How does a small protein grip a surface that mixes greasy side chains with polar backbone? Nonpolar groups gain from being covered, but a polar group stripped of its water needs a new hydrogen-bond partner, and one binder shape has to serve both. That is the problem posed by this site on a DUF2093 domain-containing protein from Alphaproteobacteria.

The target sequence is: MMLDTLGRPARLRYLSGSYHVLAPGEFVTCAVTGKRIALPALRYWSHELQEPYADAAAATARYQEMKEKGRL

We start from this 84-residue minibinder: HSHYNENEELLSVIVGNADPDGENPTSYAVLVIFSDGDKFEALEFIVDSVDELEKRLNKIAEKRNPKHKKEFKKFVKKVRKEQQ

Predicted complex (target, then binder):
């Protein structure tokens, strides 16, 4: 089945500099861009917001958004 | 030229994994996010230890504004605690 060959999303608990795997999987989804991020390629995440980012630009845009909304 | 920007705020320090291939498991990708009113700046760098992270954050504060040292110290303490 084609669906059986697709990766499965991981569920992670993020820490500063590390994360714990709560449910095994191959990727997480960037909270800003919606792009899938393979776990070996995951570089940036927010411990505070518990969400991953595809790159530094996405992380920066997220914090800009939160600041503008008064949520920081 | 050496005037500190007193309107600059530290929004966050984000520390993630700099080495996806696992050759250096303590290598960290670091993103420091500042705001100045409606302007935002991100500084991006890699460090190989929490000690190096602390040194780099201190240098950033010395260069931009010493007021950030308190928040950087709190952040480094949190990171060290999470690794115990």
């Amino acid at each position: 089945m084609m669906l059986d060959t697709l990766g499965r999303p991981a569920r992670l608990r993020y820490l500063s500099g590390s994360y714990h795997v709560l449910a095994p999987g191959e990727f997480v989804t960037c909270a800003v861009t919606g792009k899938r991020i393979a776990l070996p390629a995951l570089r940036y995440w927010s411990h505070e917001l518990q969400e991953p980012y595809a790159d530094a630009a996405a992380a920066t845009a997220r914090y800009q958004e939160m600041k503008e909304k008064g949520r920081l | 030229h050496s005037h500190y920007n007193e309107n600059e705020e530290l929004l966050s320090v984000i520390v993630g994994n700099a080495d996806p291939d696992g050759e250096n498991p303590t290598s960290y990708a670091v993103l420091v996010i500042f705001s100045d009113g409606d302007k935002f700046e991100a500084l991006e760098f890699i460090v190989d230890s929490v000690d190096e992270l602390e040194k780099r954050l201190n240098k950033i504060a010395e260069k931009r504004n010493p007021k950030h040292k308190k928040e950087f110290k709190k952040f480094v303490k949190k990171v060290r605690k999470e690794q115990q």

All the structures and binding effects here are computed, and it would take experiments to confirm them. Each variant makes one swap in the parent, the best design so far, and replaces it only by ranking higher.

What happens if we change Val15 to Tyr, in the binder's first strand? Predicted affinity falls. Valine rests against the target's Gly17 and shares a backbone hydrogen bond with it. Tyrosine keeps both interactions and also reaches target Ser16, while binder Lys78 trades a hydrogen bond to target His47 for a salt bridge with Glu48. The ring may be too bulky to sit comfortably here.

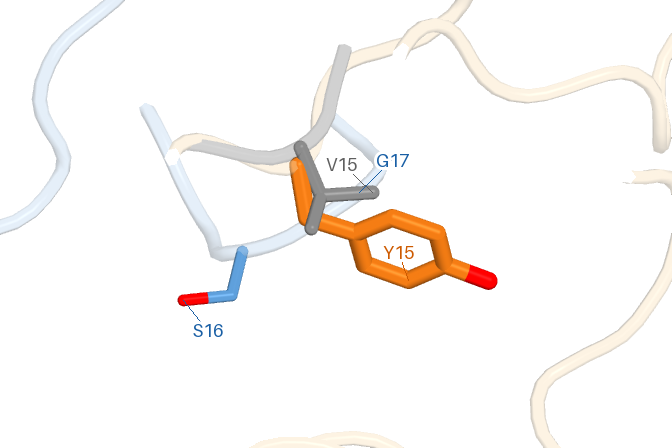
Val15 to Tyr beside target Ser16 and Gly17, with the old side chain gray, the new one orange and target residues blue. Only one of the repeated predictions is pictured each time, with dashes for its possible hydrogen bonds; a bond that most other predictions lack is treated as absent in the text.

What about Ile33 to Val, in the second strand? This variant falls in predicted affinity. Isoleucine lies against Thr60 and Tyr63 on the target's helix, whereas valine, one carbon shorter, only grazes Thr60. Hydrogen bonds from binder Asn17 and Ala18 to target Arg43 also disappear, so this packing may help seat the wider interface.

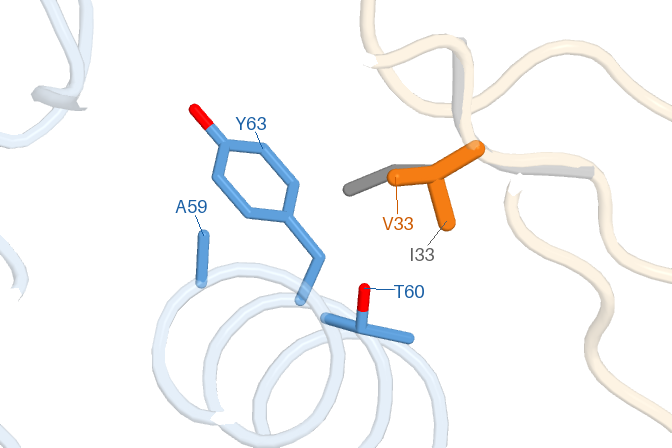
Ile33 to Val, with target Ala59, Thr60 and Tyr63.

How does the first strand take Leu11 to Gln? Predicted affinity falls. Leucine nestles among the target's Tyr63, Lys67 and Leu72, where a polar amide would plausibly be a poor substitute. The variant cannot be placed reliably on the target, so that reading rests on the parent's contacts alone.

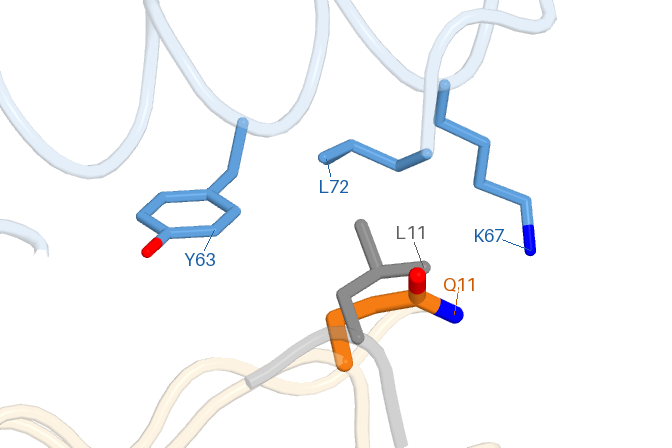
Leu11 to Gln, with target Tyr63, Lys67 and Leu72.

Further along that strand, what does Gly16 to Ile do? It brings a large fall in predicted affinity. Glycine makes only glancing contact with the target's Gly17, Arg43 and Trp45, and the isoleucine variant has no dependable bound structure. A glycine with little contact may mark a place where the chains pass too closely to admit a side chain.

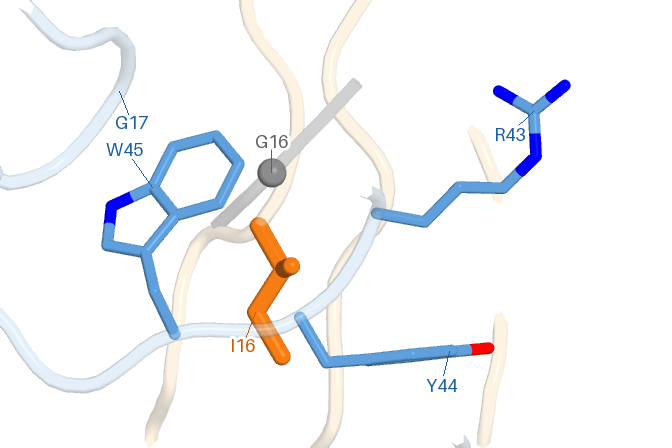
Gly16 to Ile, with target Gly17, Arg43, Tyr44 and Trp45.

And if we swap Val15 to Ala? Predicted affinity rises, and this variant becomes the parent. Alanine gives up valine's packing and backbone bond with target Gly17, but the surroundings adjust. Backbone pairing with target Arg43 moves from binder Asn17 to Gly16, and binder Glu82 gains hydrogen bonds to the backbone of target Gly17 and Ser18. The smaller side chain seems to let its neighbours settle into better positions.

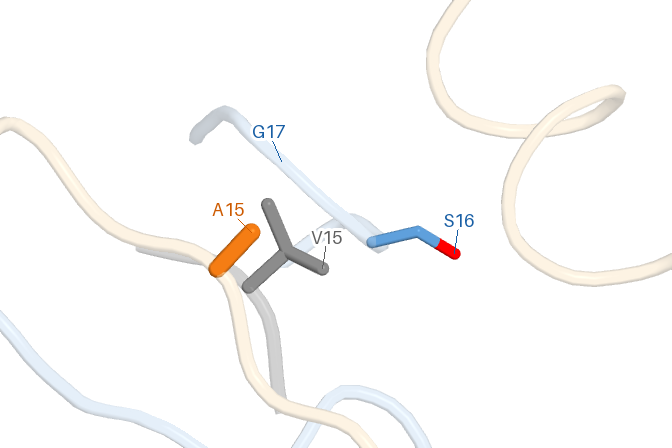
Val15 to Ala, beside target Ser16 and Gly17.

What would you expect from Asn17 to Pro, at the end of the first strand? Predicted affinity rises sharply, and we carry the proline forward. In the parent, asparagine only brushes the target's Leu42, Arg43 and Trp45, while proline sits against Trp45. Its ring suits an aromatic partner, and it also restricts the backbone, which may lower the cost of adopting the bound shape.

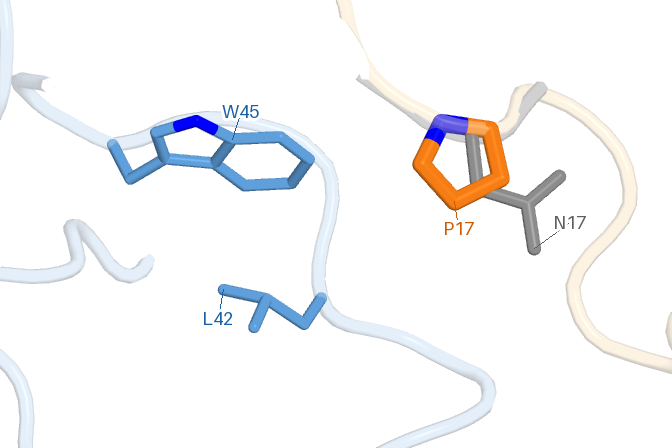
Asn17 to Pro, with target Leu42 and Trp45.

Next door, how does Gly16 to Lys fare? Predicted affinity falls steeply. The parent's glycine pairs with the backbone of target Arg43, and the lysine variant yields no trustworthy placement. Since a flexible, charged side chain does poorly just as a branched, greasy one does, lack of room is the likely cause.

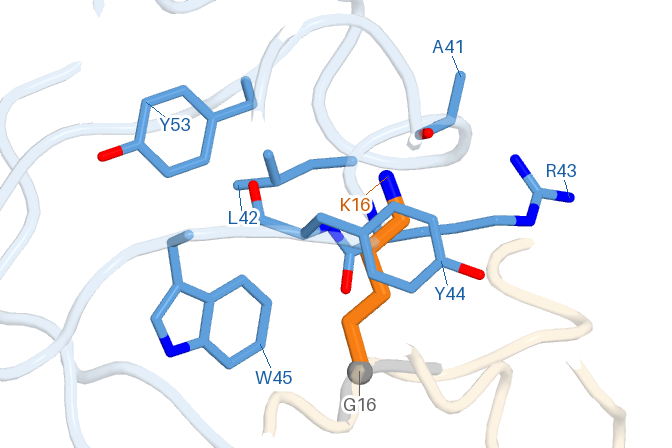
Gly16 to Lys, laid onto the parent's pose, with target residues including Arg43, Tyr44, Trp45 and Tyr53.

What comes of Ser12 to Tyr, earlier in the same strand? The result is a large fall in predicted affinity. Serine touches target Tyr63, and tyrosine keeps that contact while adding one with target Ser46 and a hydrogen bond to the backbone of His47. These gains do not explain the result, though fitting so large a ring may impose strain.

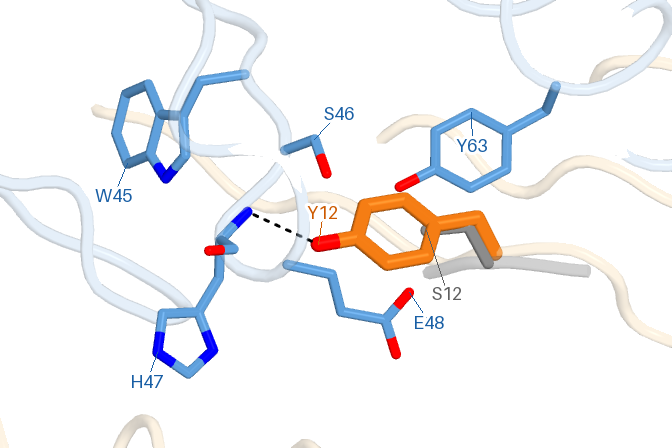
Ser12 to Tyr, with target Trp45, Ser46, His47, Glu48 and Tyr63.

Where does Ala29 to Val, in the second strand, leave us? Predicted affinity is about the same, so alanine stays. Alanine contacts the target's Arg43 and Tyr44, and valine only Tyr44. Binder Gly16 also loses its bond to target Arg43, and binder Leu31 its contact with Tyr44. Perhaps valine's extra nonpolar surface offsets those losses.

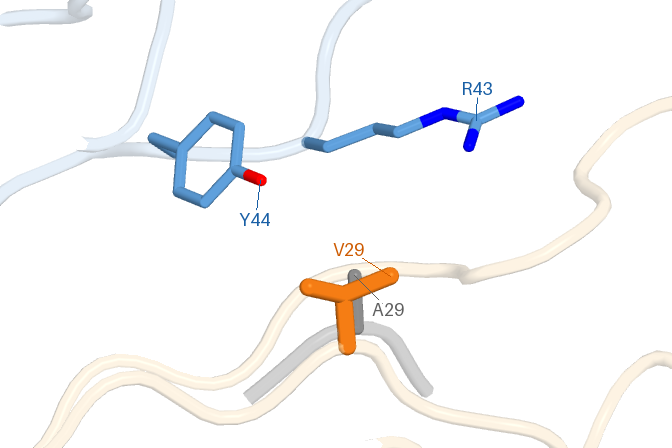
Ala29 to Val, with target Arg43 and Tyr44.

Over in the binder's second helix, what follows from Glu82 to Leu? Predicted affinity falls a long way. Glutamate hydrogen-bonds to the backbone of target Ser16, Gly17 and Ser18, and to the Ser18 side chain. Leucine still lies against target Leu15 and Ser16, but its side chain can make none of those bonds. A new backbone bond between binder Ala15 and target Gly17 apparently cannot make up for the carboxylate.

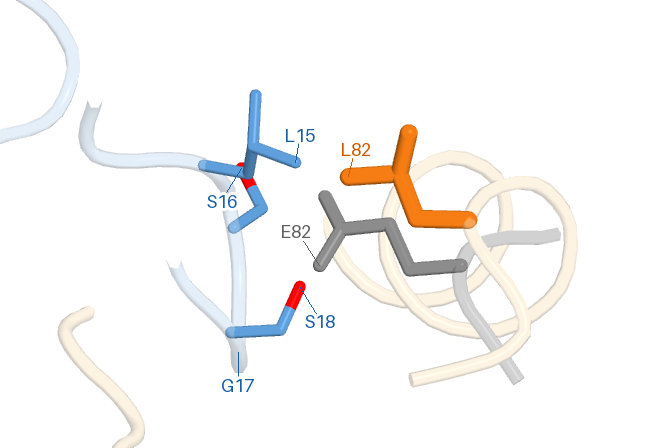
Glu82 to Leu, with target Leu15, Ser16, Gly17 and Ser18.

What if we take Pro17 to Ala? Predicted affinity falls. Alanine still meets target Trp45, but binder Gly16 and Ala18 lose their hydrogen bonds to target Arg43, even as the binder's following loop picks up contacts with target Tyr19. This suggests that proline contributes by shaping the backbone around it.

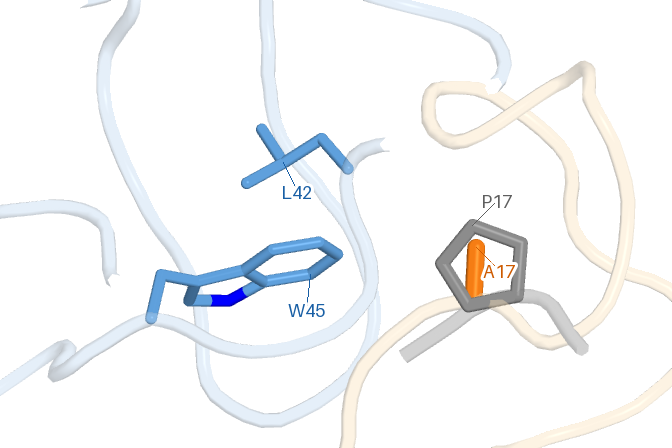
Pro17 to Ala, with target Leu42 and Trp45.

How does the second helix respond to Phe75 to Ala? Predicted affinity falls heavily. Phenylalanine leans on target Ser16, while alanine has no lasting contact with the target. Binder Glu82 also loses its bonds to the backbone of target Ser16 and Gly17, and binder Gly16 its pairing with Arg43. The ring probably supports the arrangement of this whole region.

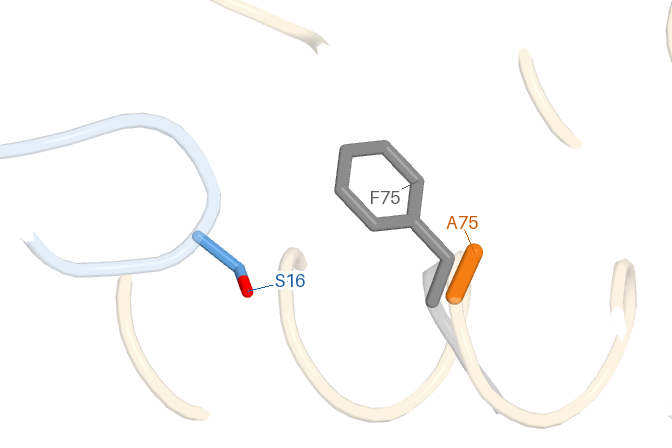
Phe75 to Ala, beside target Ser16.

Back in the first strand, what does Ile14 to Met bring? Predicted affinity rises, giving us a new parent. Isoleucine rests on target Tyr44 alone, whereas methionine also reaches Trp45, Tyr53, Ala59 and Tyr63. Its longer, unbranched chain appears to thread into this largely aromatic pocket, where a polarizable sulfur is well suited.

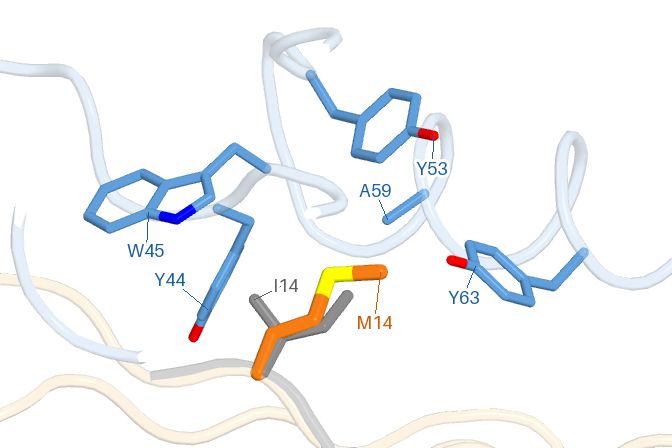
Ile14 to Met, among target Tyr44, Trp45, Tyr53, Ala59 and Tyr63.

How about Ser12 to Gln? Predicted affinity holds roughly level, and the parent keeps serine. Glutamine preserves the contact with target Tyr63 and adds a hydrogen bond to it. Such a bond may gain little overall, because both partners must give up bonds to water.

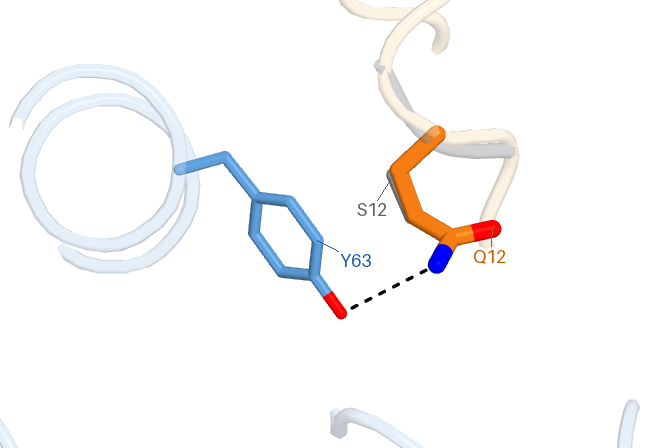
Ser12 to Gln, beside target Tyr63.

What is the effect of Ala15 to Asn? Predicted affinity falls sharply. Both side chains only skim the target, but with asparagine, binder Met14 loses touch with target Trp45 and Tyr53, and binder Tyr28 with target Gly17. Asparagine, valine and tyrosine all rank below alanine here, which points to a position that needs to stay small.

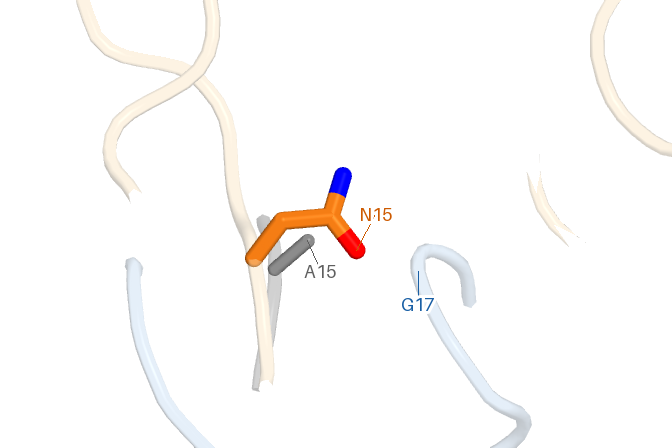
Ala15 to Asn, beside target Gly17.

And Lys78 to Leu, in the second helix? There is essentially no change in predicted affinity, so lysine remains. Either residue makes only faint contact with target Ser16. In this parent the position seems too peripheral for its charge to matter much.

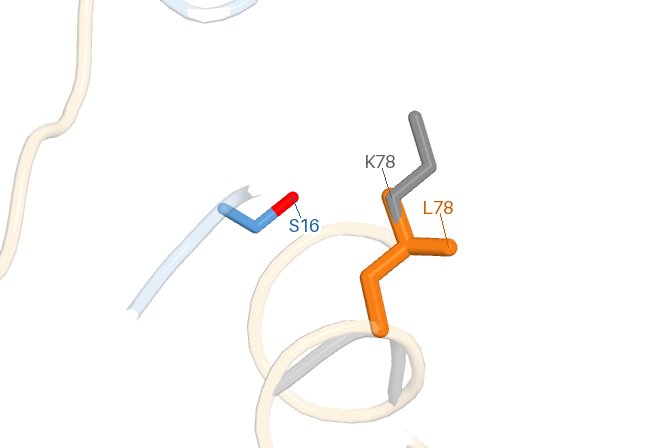
Lys78 to Leu, beside target Ser16.

What do we get from Leu31 to Phe, in the second strand? We get a steep fall in predicted affinity. Leucine fits against the target's Tyr44 and Ala56, and phenylalanine extends to Ala59 and Thr60 as well. The contacts alone do not account for the loss, but the rigid ring may crowd a space that binder Met14 also borders.

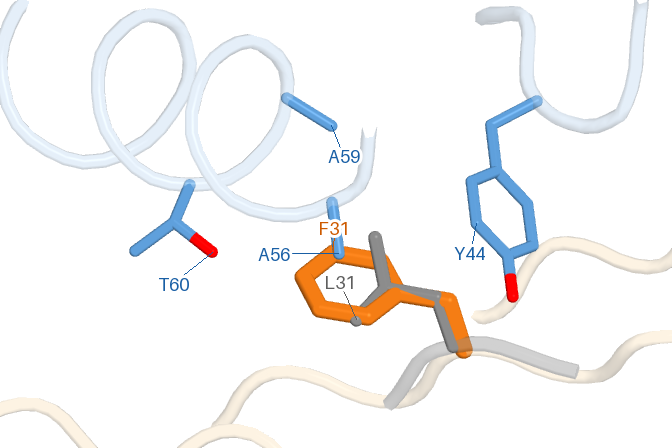
Leu31 to Phe, with target Tyr44, Ala56, Ala59 and Thr60.

How does Met14 to Trp compare with the parent? Its predicted affinity falls far below. Methionine lies among the target's Tyr44, Trp45, Tyr53, Ala59 and Tyr63, while the tryptophan variant cannot be positioned with any certainty. The pocket presumably accepts a slender, flexible chain more readily than a broad double ring.

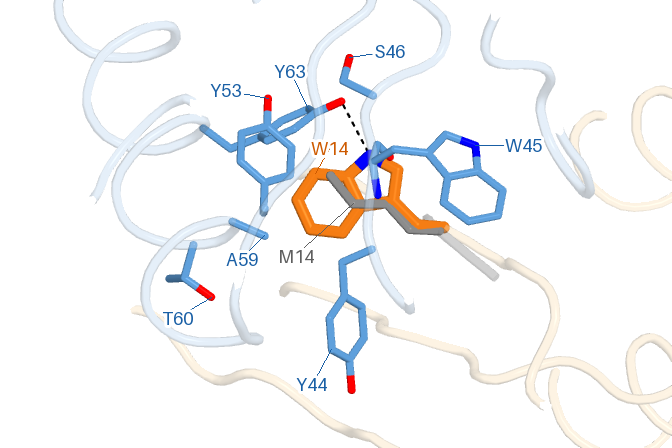
Met14 to Trp, with target residues including Tyr44, Trp45, Tyr53 and Tyr63.

With Met14 now in the binder, what does Pro17 to Ala do? Predicted affinity falls in this setting too. Alanine retains the position's backbone hydrogen bond to target Arg43 but loses the packing against Trp45, and binder Ala18 loses its own bond to Arg43. That bond goes missing in both alanine variants, supporting the idea that proline organizes its neighbours.

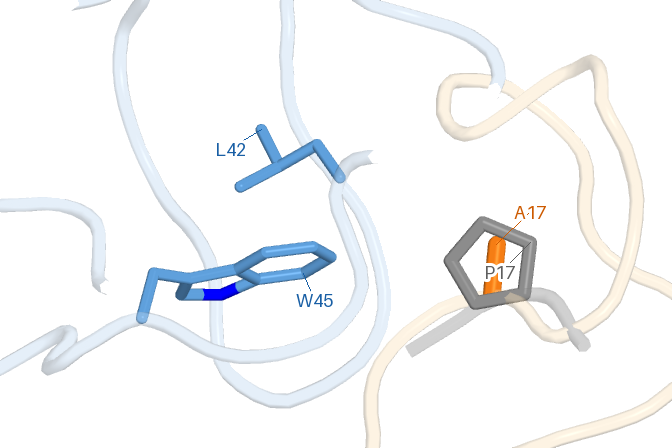
Pro17 to Ala in the Met14 parent, with target Leu42 and Trp45.

The best design overall carries Val15 to Ala, Asn17 to Pro and Ile14 to Met. Its predicted affinity is far above that of the start, and its interface is modelled with confidence.

Its sequence is: HSHYNENEELLSVMAGPADPDGENPTSYAVLVIFSDGDKFEALEFIVDSVDELEKRLNKIAEKRNPKHKKEFKKFVKKVRKEQQ

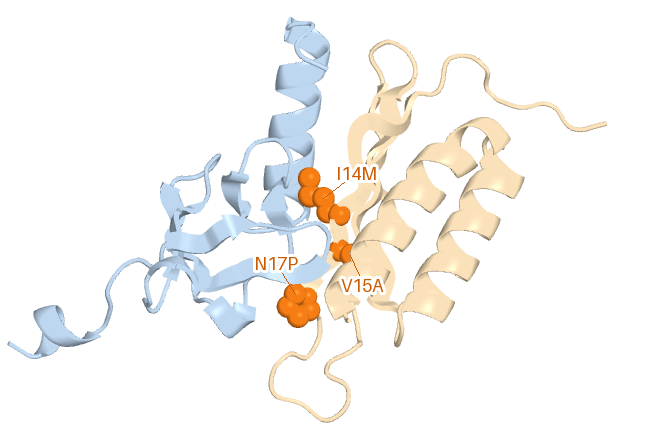
The whole final complex, with the target pale blue, the binder pale orange and side chains that differ from the start as orange spheres.

So what does this target want from a binder? The predictions favor a first strand that can lie close, with a small alanine at 15, a glycine at 16 pairing with the backbone of target Arg43, and a proline at 17 against target Trp45. They favor nonpolar side chains of matched size: a flexible Met14 in the aromatic pocket, and Leu11, Leu31 and Ile33 along the target's helix. At the target's stretch from Ser16 to Ser18, they favor a hydrogen-bond acceptor, the binder's Glu82, with the ring of Phe75 nearby.

Binder positions 12, 29 and 78 tolerate glutamine, valine and leucine respectively, without predicted gain. The swaps to avoid are those that enlarge 15 or 16, put large aromatic rings at 12, 14 or 31, trim 33 or 75, make 11 polar, or remove the proline at 17 or the carboxylate at 82. On this surface, the predictions favor added contact when it comes from a side chain that fits the space.